# Mutating an antibody Fv against a Micromonospora protein

The target is a polyketide cyclase/dehydrase/lipid transport protein from Micromonospora.

Target sequence: MEVRGRWWNGSWGRMARRDIWLLSDGRLWKVRGRHGGDGGLQVSYDFTDEGSARKMVDRMMKTSAGTWRDLTEAVQQEANRRRAH

Starting Fv, numbered sequentially along each chain: VH: EVQLLESGGGLVQPGGSLRLSCAASGFNIRYSIVSWVRQAPGKGLEWVSSIVDKEGIMYYADSVKGRFTISRDNSKNTLYLQMNSLRAEDTAVYYCARMPINEEEIELNFDVWGQGTTVTVSS VL: QAVLTQPASLSASPGASASLTCTLRSGFNVGRYDIYWYQQKPGSPPQYLLRYFSDSDKQQGSGVPSRFSGSKDASANAGILLISGLQSEDEADYYCMIVGDDDFVFGGGTKLTVL

Here is the predicted structure of the unmutated complex.
């Protein structure tokens, strides 16, 4: 599945850090959340359409503290760079 | 080749201003977290400031808040540090450094460093 | 009081091991922090060595020999950098770092001398 969205709540520390992914293969859409950075508690939700998946992303961001940062372009540019090699 | 090159250091009087530059090559600073870390003569490392995105998400050490401003020009692939109201304790070698972002993680290590530029604040 | 405390110097013989400590101030629990380690040789910028959170959650820096490893001593509230099989090129300053919610904090550094 490819990364279609990537967000982070602007906190560096393990206890406060939150991360969100939106993933898709074009048919299935997956929203993944992680609390506490690498190795932290993860949750995952599956959807059959992009709109419903993005509504879940919005809900997760609204129920979490912090100022969310959109890292989607950075992650996609890095993925494209790696594939070209 | 991933490289960072600082410039703009020099001698300046207390209360003065100086602007440092850090030219990046081999990667796009837009897609990394870029930072300034300084080291006073004979002393340890001190984080100064980081910038995450162009929309002004900037982080500062308490010792420099209100006096220093981090910025970048993505079209020039260059990081800046505007230093105002300089003090003797700001005397240091100033490094720029990178923390990469990938699909799975924001890596919080400084994996690429420049060679540094020296700022001396003295009467 | 400094957030991270490192001994100013440490000496060890070639081929031996050195254990460099990074002690967190009271109010910080080492079990809750990633401990990052950097090496700096005279006249050069620092280089990233490794990160340690737990035995199952750690990272070796690119090209860093496996004789460098991290651990924690919970009773001392400290991160530890272990360097085994010491070589003369390991003579350097070593810095620990933690990441707070919106900042990065370095220790004062340890000068390792290989005699």
């Amino acid at each position: 599945m490819e990364v279609r969205g990537r967000w982070w709540n602007g906190s560096w520390g393990r206890m406060a850090r939150r991360d969100i992914w939106l993933l898709s293969d074009g048919r299935l859409w997956k929203v993944r959340g992680r609390h506490g950075g690498d190795g932290g508690l993860q949750v995952s939700y599956d959807f059959t359409d992009e709109g419903s998946a993005r509504k879940m992303v919005d809900r997760m961001m609204k129920t979490s503290a912090g100022t969310w940062r959109d890292l989607t372009e950075a992650v996609q540019q890095e993925a494209n760079r790696r594939r070209a090699h | 080749e991933v490289q960072l090159l600082e410039s703009g250091g020099g001698l300046v009087q207390p209360g003065g201003s100086l602007r440092l530059s850090c030219a990046a090559s081999g990667f796009n600073i837009r897609y990394s977290i870029v930072s300034w870390v300084r080291q006073a003569p004979g002393k340890g490392l001190e984080w100064v400031s980081s910038i995450v995105d162009k929309e002004g998400i900037m982080y500062y050490a308490d010792s420099v808040k209100g006096r220093f401003t981090i910025s970048r020009d993505n079209s020039k692939n260059t990081l800046y540090l505007q230093m105002n109201s300089l003090r003797a304790e700001d005397t240091a070698v100033y490094y720029c450094a990178r923390m990469p972002i990938n699909e799975e993680e924001i890596e919080l290590n400084f994996d690429v460093w420049g060679q540094g530029t020296t700022v001396t604040v003295s009467s | 009081q400094a957030v991270l405390t490192q001994p100013a110097s440490l000496s060890a013989s070639p081929g031996a091991s050195a254990s460099l400590t990074c002690t967190l101030r009271s109010g910080f629990n080492v079990g809750r922090y990633d401990i990052y380690w950097y090496q700096q040789k005279p006249g050069s910028p620092p280089q990233y060595l490794l990160r340690y959170f737990s035995d199952s959650d750690k990272q070796q820096g690119s090209g860093v020999p496996s004789r460098f490893s991290g651990s924690k001593d919970a009773s001392a509230n400290a991160g530890i950098l272990l360097i085994s099989g010491l070589q003369s090129e390991d003579e350097a300053d070593y810095y620990c770092m933690i990441v707070g919610d919106d900042d990065f904090v370095f220790g004062g550094g340890t000068k390792l001398t290989v005699l």

All structures and effects on binding here are computed rather than measured, so they are best read as informed guesses.

## Light D102→S

Does removing this negative charge from CDR-L3 matter?

Predicted affinity is essentially unchanged. Both aspartate and serine only graze target W12, suggesting that the charge contributes little. The starting design remains the running best.

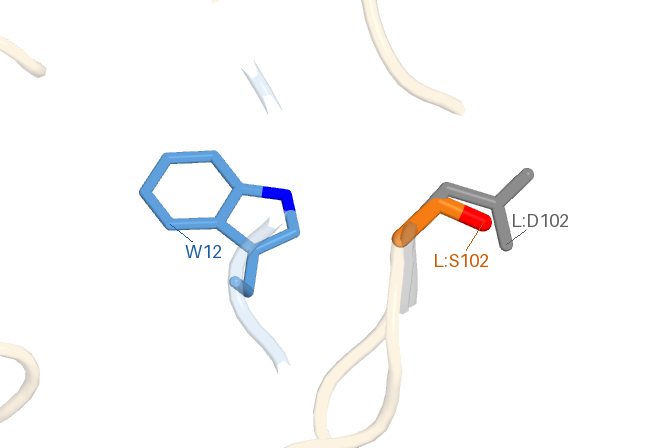
Light D102→S beside target W12, with the old side chain gray, the new one orange and the target blue. Dashes in these pictures mark polar contacts in a single prediction; the discussion ignores those that don't recur across predictions.

## Heavy Y31→T and light F104→M

What happens when CDR-H1 and CDR-L3 each give up an aromatic ring?

The mutant scores about level with the running best and is not kept. Heavy Y31 lies against target E73, A74 and Q77 and hydrogen-bonds to E73, whereas the shorter threonine retains only A74. Light M104, still hydrophobic, takes over phenylalanine's contact with target W12.

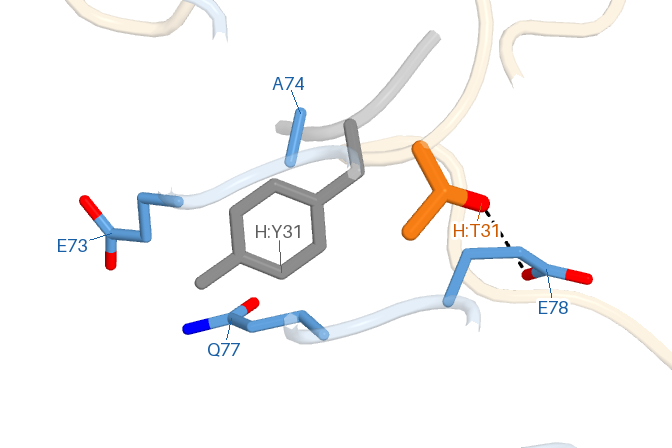
Heavy Y31→T with target E73, A74, Q77 and E78.

## Heavy I106→T, light F53→Y and light D102→S

How do hydroxyl-bearing residues fare in CDR-H3, CDR-L2 and CDR-L3?

Together they are predicted to weaken binding and are dropped. Originally, heavy I106 nestles against target W8 and L71, and light F53 against target R14. The mutant cannot be placed reliably on the target, so its contacts are unknown. Light D102→S is neutral alone, which casts suspicion on the other two.

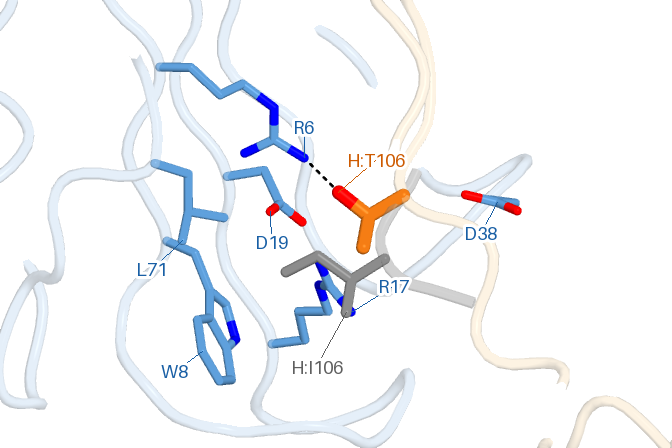
Heavy I106→T among target R6, W8, R17 and L71.

## Heavy M99→Q, N102→T and L108→M

What comes of changing these CDR-H3 residues together?

The score hardly moves, and the starting design stays. Glutamine gives up heavy M99's contact with target W12, while heavy M108 touches that ring as leucine does. Heavy T102 rests against target R82, which asparagine only brushes. Gains and losses may cancel.

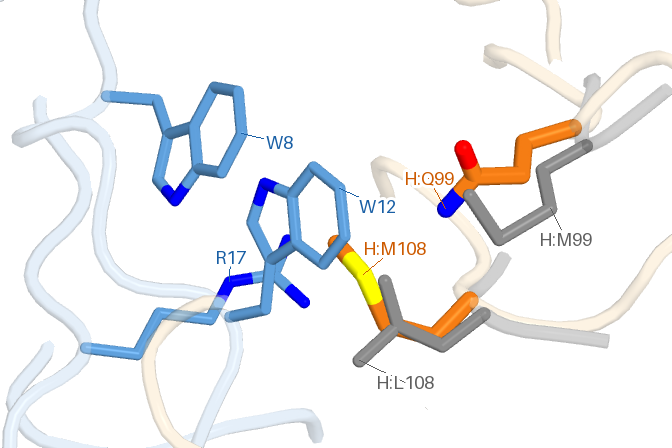
Heavy L108→M and M99→Q with target W8, W12 and R17.

## Light F53→M

Does this CDR-L2 position need a ring?

Apparently not: predicted affinity holds steady, though the mutation is not adopted. Either side chain lies along target R14, so a nonpolar surface beside the arginine may suffice.

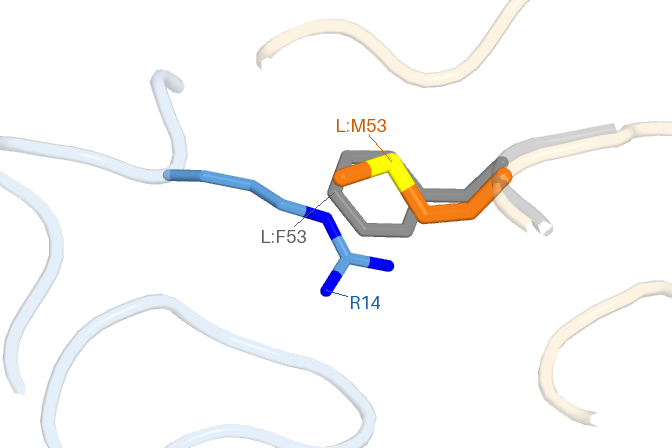
Light F53→M beside target R14.

## Heavy N28→D and N102→T

What follows from replacing asparagines in CDR-H1 and CDR-H3?

Predicted affinity increases, and this mutant becomes the running best. Heavy T102 again firms up a glancing contact with target R82, while heavy position 28 has no lasting contact before or after. Threonine also appears in an earlier neutral combination, so neither mutation can claim the gain alone.

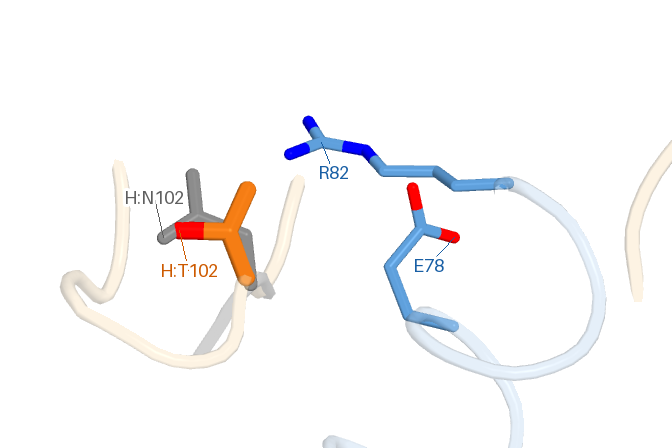
Heavy N102→T with target E78 and R82.

## Heavy E103→P, heavy L108→M and light D57→S

What if CDR-H3 and CDR-L2 each shed an acid, and a leucine becomes methionine?

The mutant scores far above the running best, and all three mutations carry forward. Heavy P103 gives up glutamate's contact with target V3 and backbone hydrogen bond to target W21, settling against the target helix at V75, E78 and A79. Its ring may also stiffen the loop. Heavy M108 reaches target W8 as well as W12.

Light D57 forms a salt bridge with target R14 but sits near the like-charged target D38. Serine hydrogen-bonds to both, plausibly relieving repulsion. The individual contributions cannot be separated.

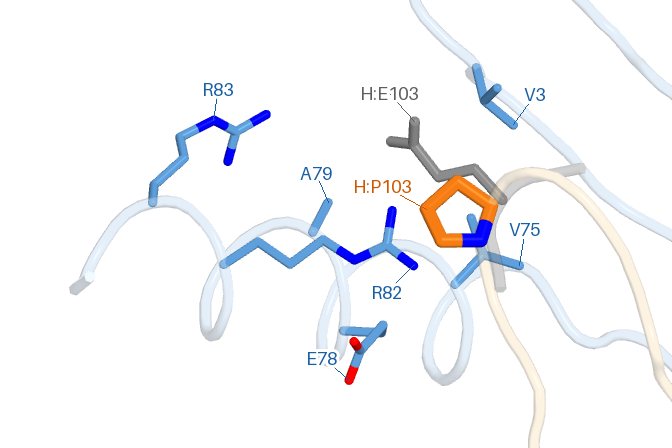
Heavy E103→P with target V3, V75, E78 and A79.

## Light D34→S

How does an aspartate-to-serine swap play out in CDR-L1?

It is computed to be unfavorable, so aspartate stays. Light D34 lies against target R14 in a salt bridge, whereas serine hydrogen-bonds to target D38. Light S57 also loses its bond to that arginine. The new hydrogen bond seems a poor substitute for the charge pair.

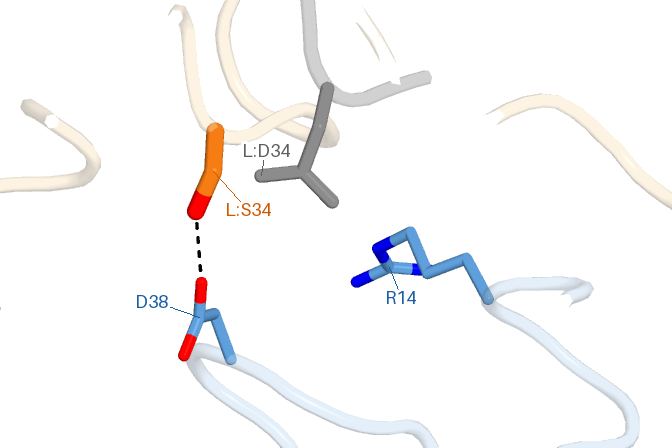
Light D34→S with target R14 and D38.

## Heavy E104→V, heavy M108→Y and light D101→N

What is the effect of neutralizing acids in CDR-H3 and CDR-L3 while adding a tyrosine?

Predicted affinity decreases, and the set is discarded. Valine cannot maintain heavy E104's salt bridge to target R82. Heavy Y108 keeps target W12 and hydrogen-bonds to target R17, but leaves target W8. Either loss could matter, while light N101 preserves the backbone hydrogen bond to target W12.

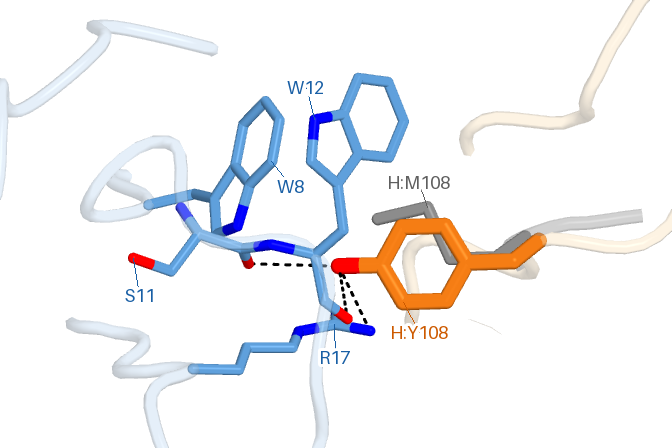
Heavy M108→Y among target W8, S11, W12 and R17.

## Heavy S50→L and I57→Y

Does extra bulk in CDR-H2 make a difference?

The pair is computed to be neutral and is left behind. Heavy position 50 still meets target W12, and heavy 57 still meets target R69. That arginine loses its salt bridge with heavy D53 but gains a hydrogen bond from heavy Y59, perhaps an even trade.

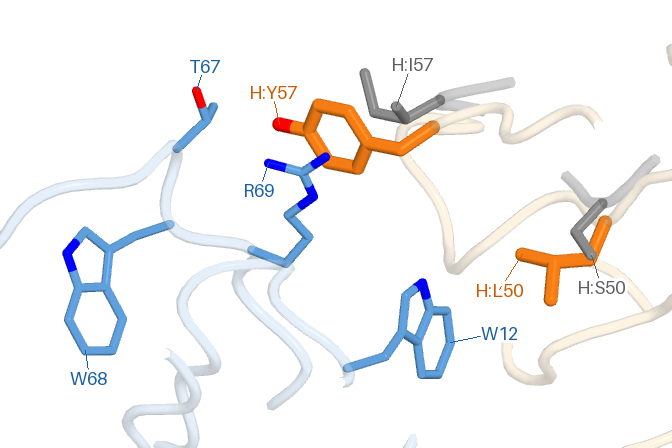
Heavy I57→Y and S50→L with target W12, T67, W68 and R69.

## Heavy E55→S

What does shortening this CDR-H2 glutamate to serine do?

Predicted binding stays much the same, and the running best stands. Both residues merely skim target R69. Heavy D53's salt bridge to it disappears again, suggesting that this pairing is dispensable.

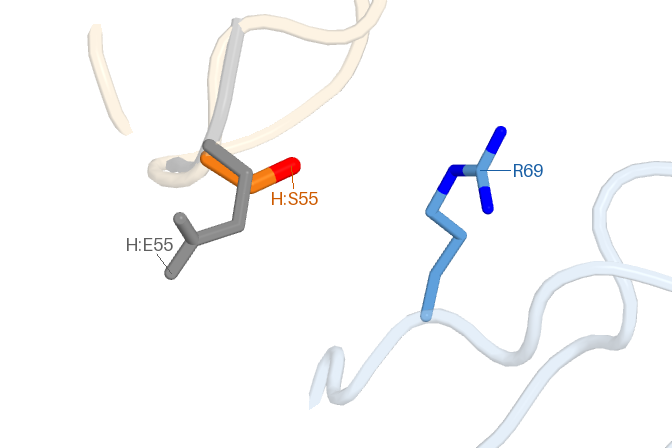
Heavy E55→S near target R69.

## Light V99→A

How does a smaller hydrophobic residue suit CDR-L3?

It is predicted to strengthen binding and joins the running best. Alanine keeps valine's contact with target W12. Heavy I33 shifts from target W8 to W12, and heavy V52 now touches W12 too. Trimming the side chain may let the tryptophan sit more snugly between the two chains.

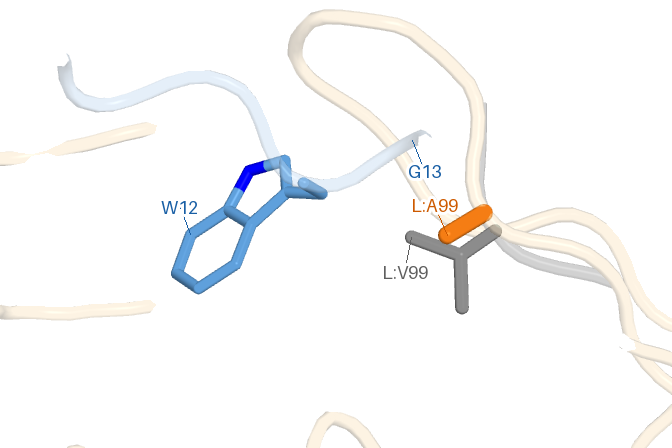
Light V99→A with target W12 and G13.

## Heavy I106→Q

Can a polar amide stand in for this CDR-H3 isoleucine?

The mutant is inferior by the score, so isoleucine remains. The backbone hydrogen bond to target R17 survives, but glutamine leans on that arginine and abandons target R6, W8 and L71. This largely nonpolar patch probably needs a hydrophobic partner.

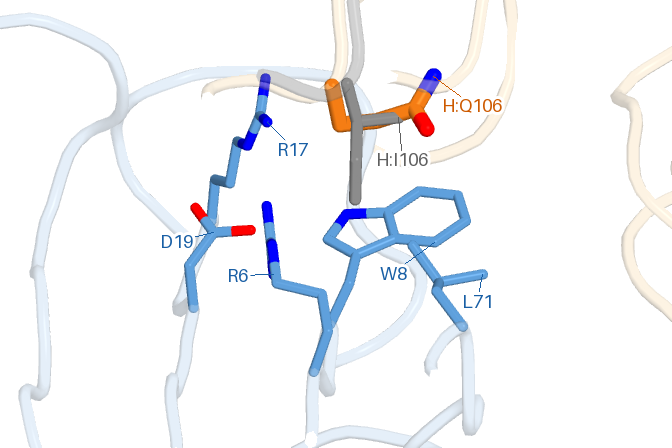
Heavy I106→Q among target R6, W8, R17 and L71.

## Heavy R30→K

Does the choice of basic residue matter here in CDR-H1?

The two score alike, and arginine is retained. Neither holds a persistent contact with the target in this background, which likely explains the indifference.

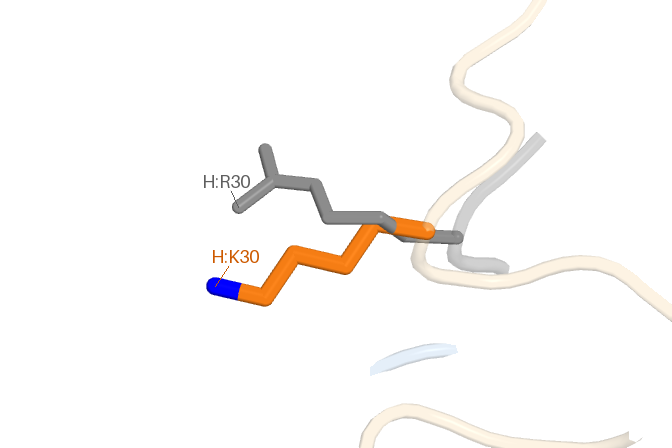
Heavy R30→K, with no target residue near enough to show.

## Heavy S32→G, heavy I101→V and light F28→L

What results from smaller residues in CDR-H1, CDR-H3 and CDR-L1?

There is no clear shift in predicted affinity, and none is kept. Heavy position 32 and light position 28 do not engage the target steadily in either form. Heavy V101 keeps target A74 but loses isoleucine's reach to target L71, apparently at little cost.

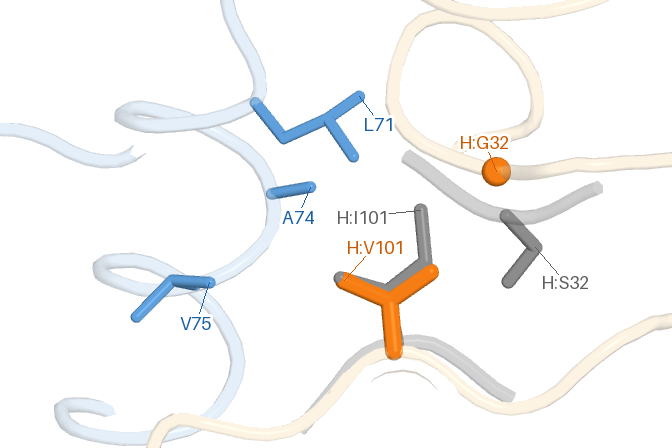
Heavy I101→V and S32→G with target L71, A74 and V75.

## Heavy D53→P, heavy E55→K and light F104→S

What if CDR-H2 loses two acids and CDR-L3 a ring?

The mutant roughly ties with the running best by the score and does not replace it. Heavy P53 exchanges a salt bridge to target R69 for contact with target L71, and heavy K55 makes no stable contact. Light S104 scarcely reaches target W12, but heavy W47 now meets that ring, possibly compensating for the phenylalanine.

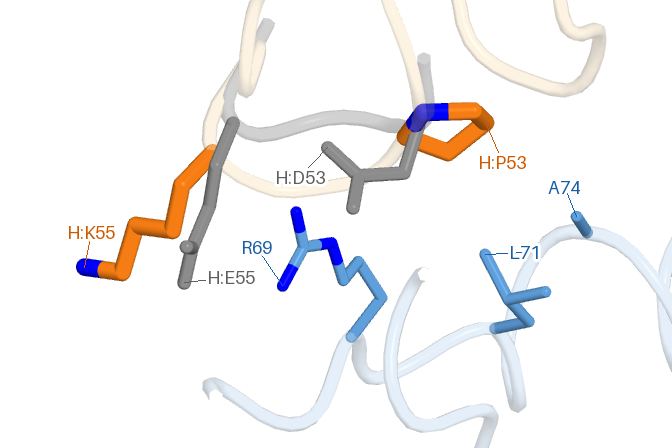
Heavy D53→P and E55→K with target R69, L71 and A74.

## Heavy I101→L, heavy P103→E and light S57→D

How do the original CDR-H3 and CDR-L2 acids behave alongside a new leucine?

This combination scores below the running best and is rejected. Heavy E103 regains its original contacts but loses proline's contact with target E78, and heavy E104 switches from target R82 to target R32. Light D57 restores the salt bridge to target R14 at the expense of hydrogen bonds to target D38. The result fits a preference for proline, serine or both, although heavy L101 also trades target L71 for V75.

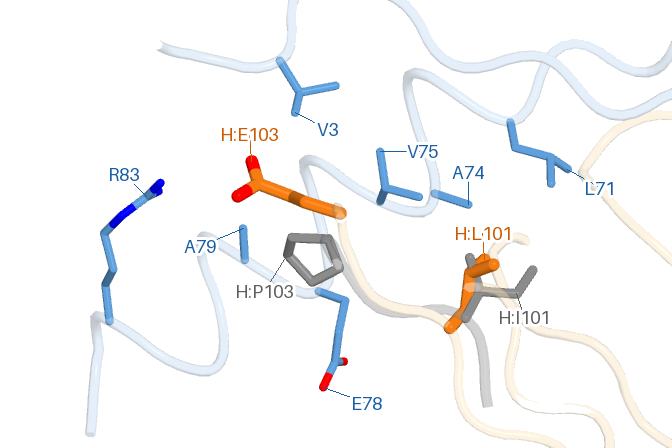
Heavy P103→E and I101→L with target V3, L71, V75, E78 and A79.

## Heavy Y31→I, heavy V52→M and light F104→W

What comes of different hydrophobic shapes in CDR-H1, CDR-H2 and CDR-L3?

They are computed to be unfavorable together and are not adopted. Each position keeps its target partners, so direct contacts do not explain the decline. Heavy S50 loses target W12 and heavy Y59 loses its hydrogen bond to target G10, hinting that the larger methionine or tryptophan crowds this loop.

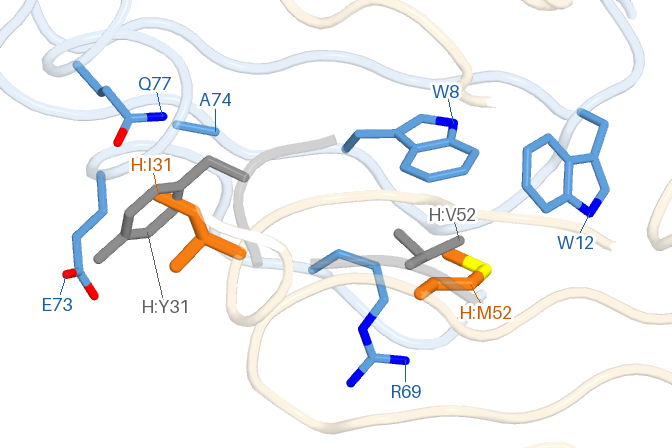
Heavy Y31→I and V52→M with target W8, W12, E73, A74 and Q77.

## The overall best design

The overall best carries heavy N28→D, N102→T, E103→P and L108→M, with light D57→S and V99→A. It scores far above the start, and its interface is predicted with confidence.

Final sequence: VH: EVQLLESGGGLVQPGGSLRLSCAASGFDIRYSIVSWVRQAPGKGLEWVSSIVDKEGIMYYADSVKGRFTISRDNSKNTLYLQMNSLRAEDTAVYYCARMPITPEEIEMNFDVWGQGTTVTVSS VL: QAVLTQPASLSASPGASASLTCTLRSGFNVGRYDIYWYQQKPGSPPQYLLRYFSDSSKQQGSGVPSRFSGSKDASANAGILLISGLQSEDEADYYCMIAGDDDFVFGGGTKLTVL

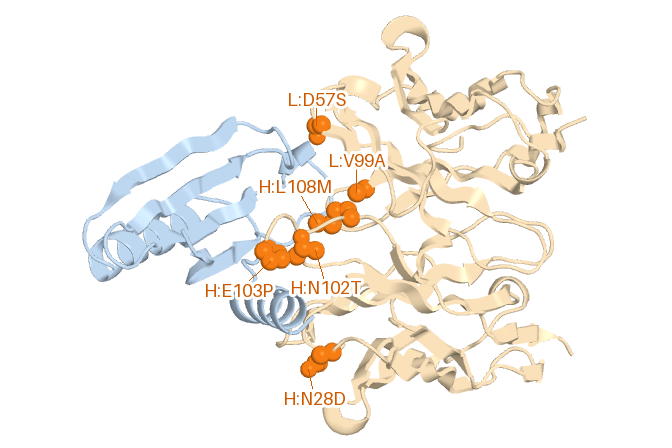
The whole final complex, with the target pale blue, the binder pale orange and the mutated side chains as orange spheres.

## What does this target want from a binder?

The predictions favor a fitted, mostly hydrophobic pocket around target W12, lined by residues including heavy I33, V52, Y59 and M108, with a small alanine at light 99. Next to it, they favor hydrophobic isoleucine at heavy 106 against target W8 and L71.

The preferred charge depends on the neighbors. Target R14 appears to want an acid at light 34, while neutral serine suits light 57, near target D38. Heavy E104 and E105 pair with target arginines, and heavy P103 lies against the target helix. Support for light S57, heavy P103 and heavy E104 comes only from combined mutations, and heavy E105 is untested.

The predictions argue against a polar residue at heavy 106, against losing the charge at light 34 and, more tentatively, against enlarging heavy 52 and light 104 together. Heavy 30 and 55 and light 53 and 102 tolerate the single mutations tried, without predicted gain.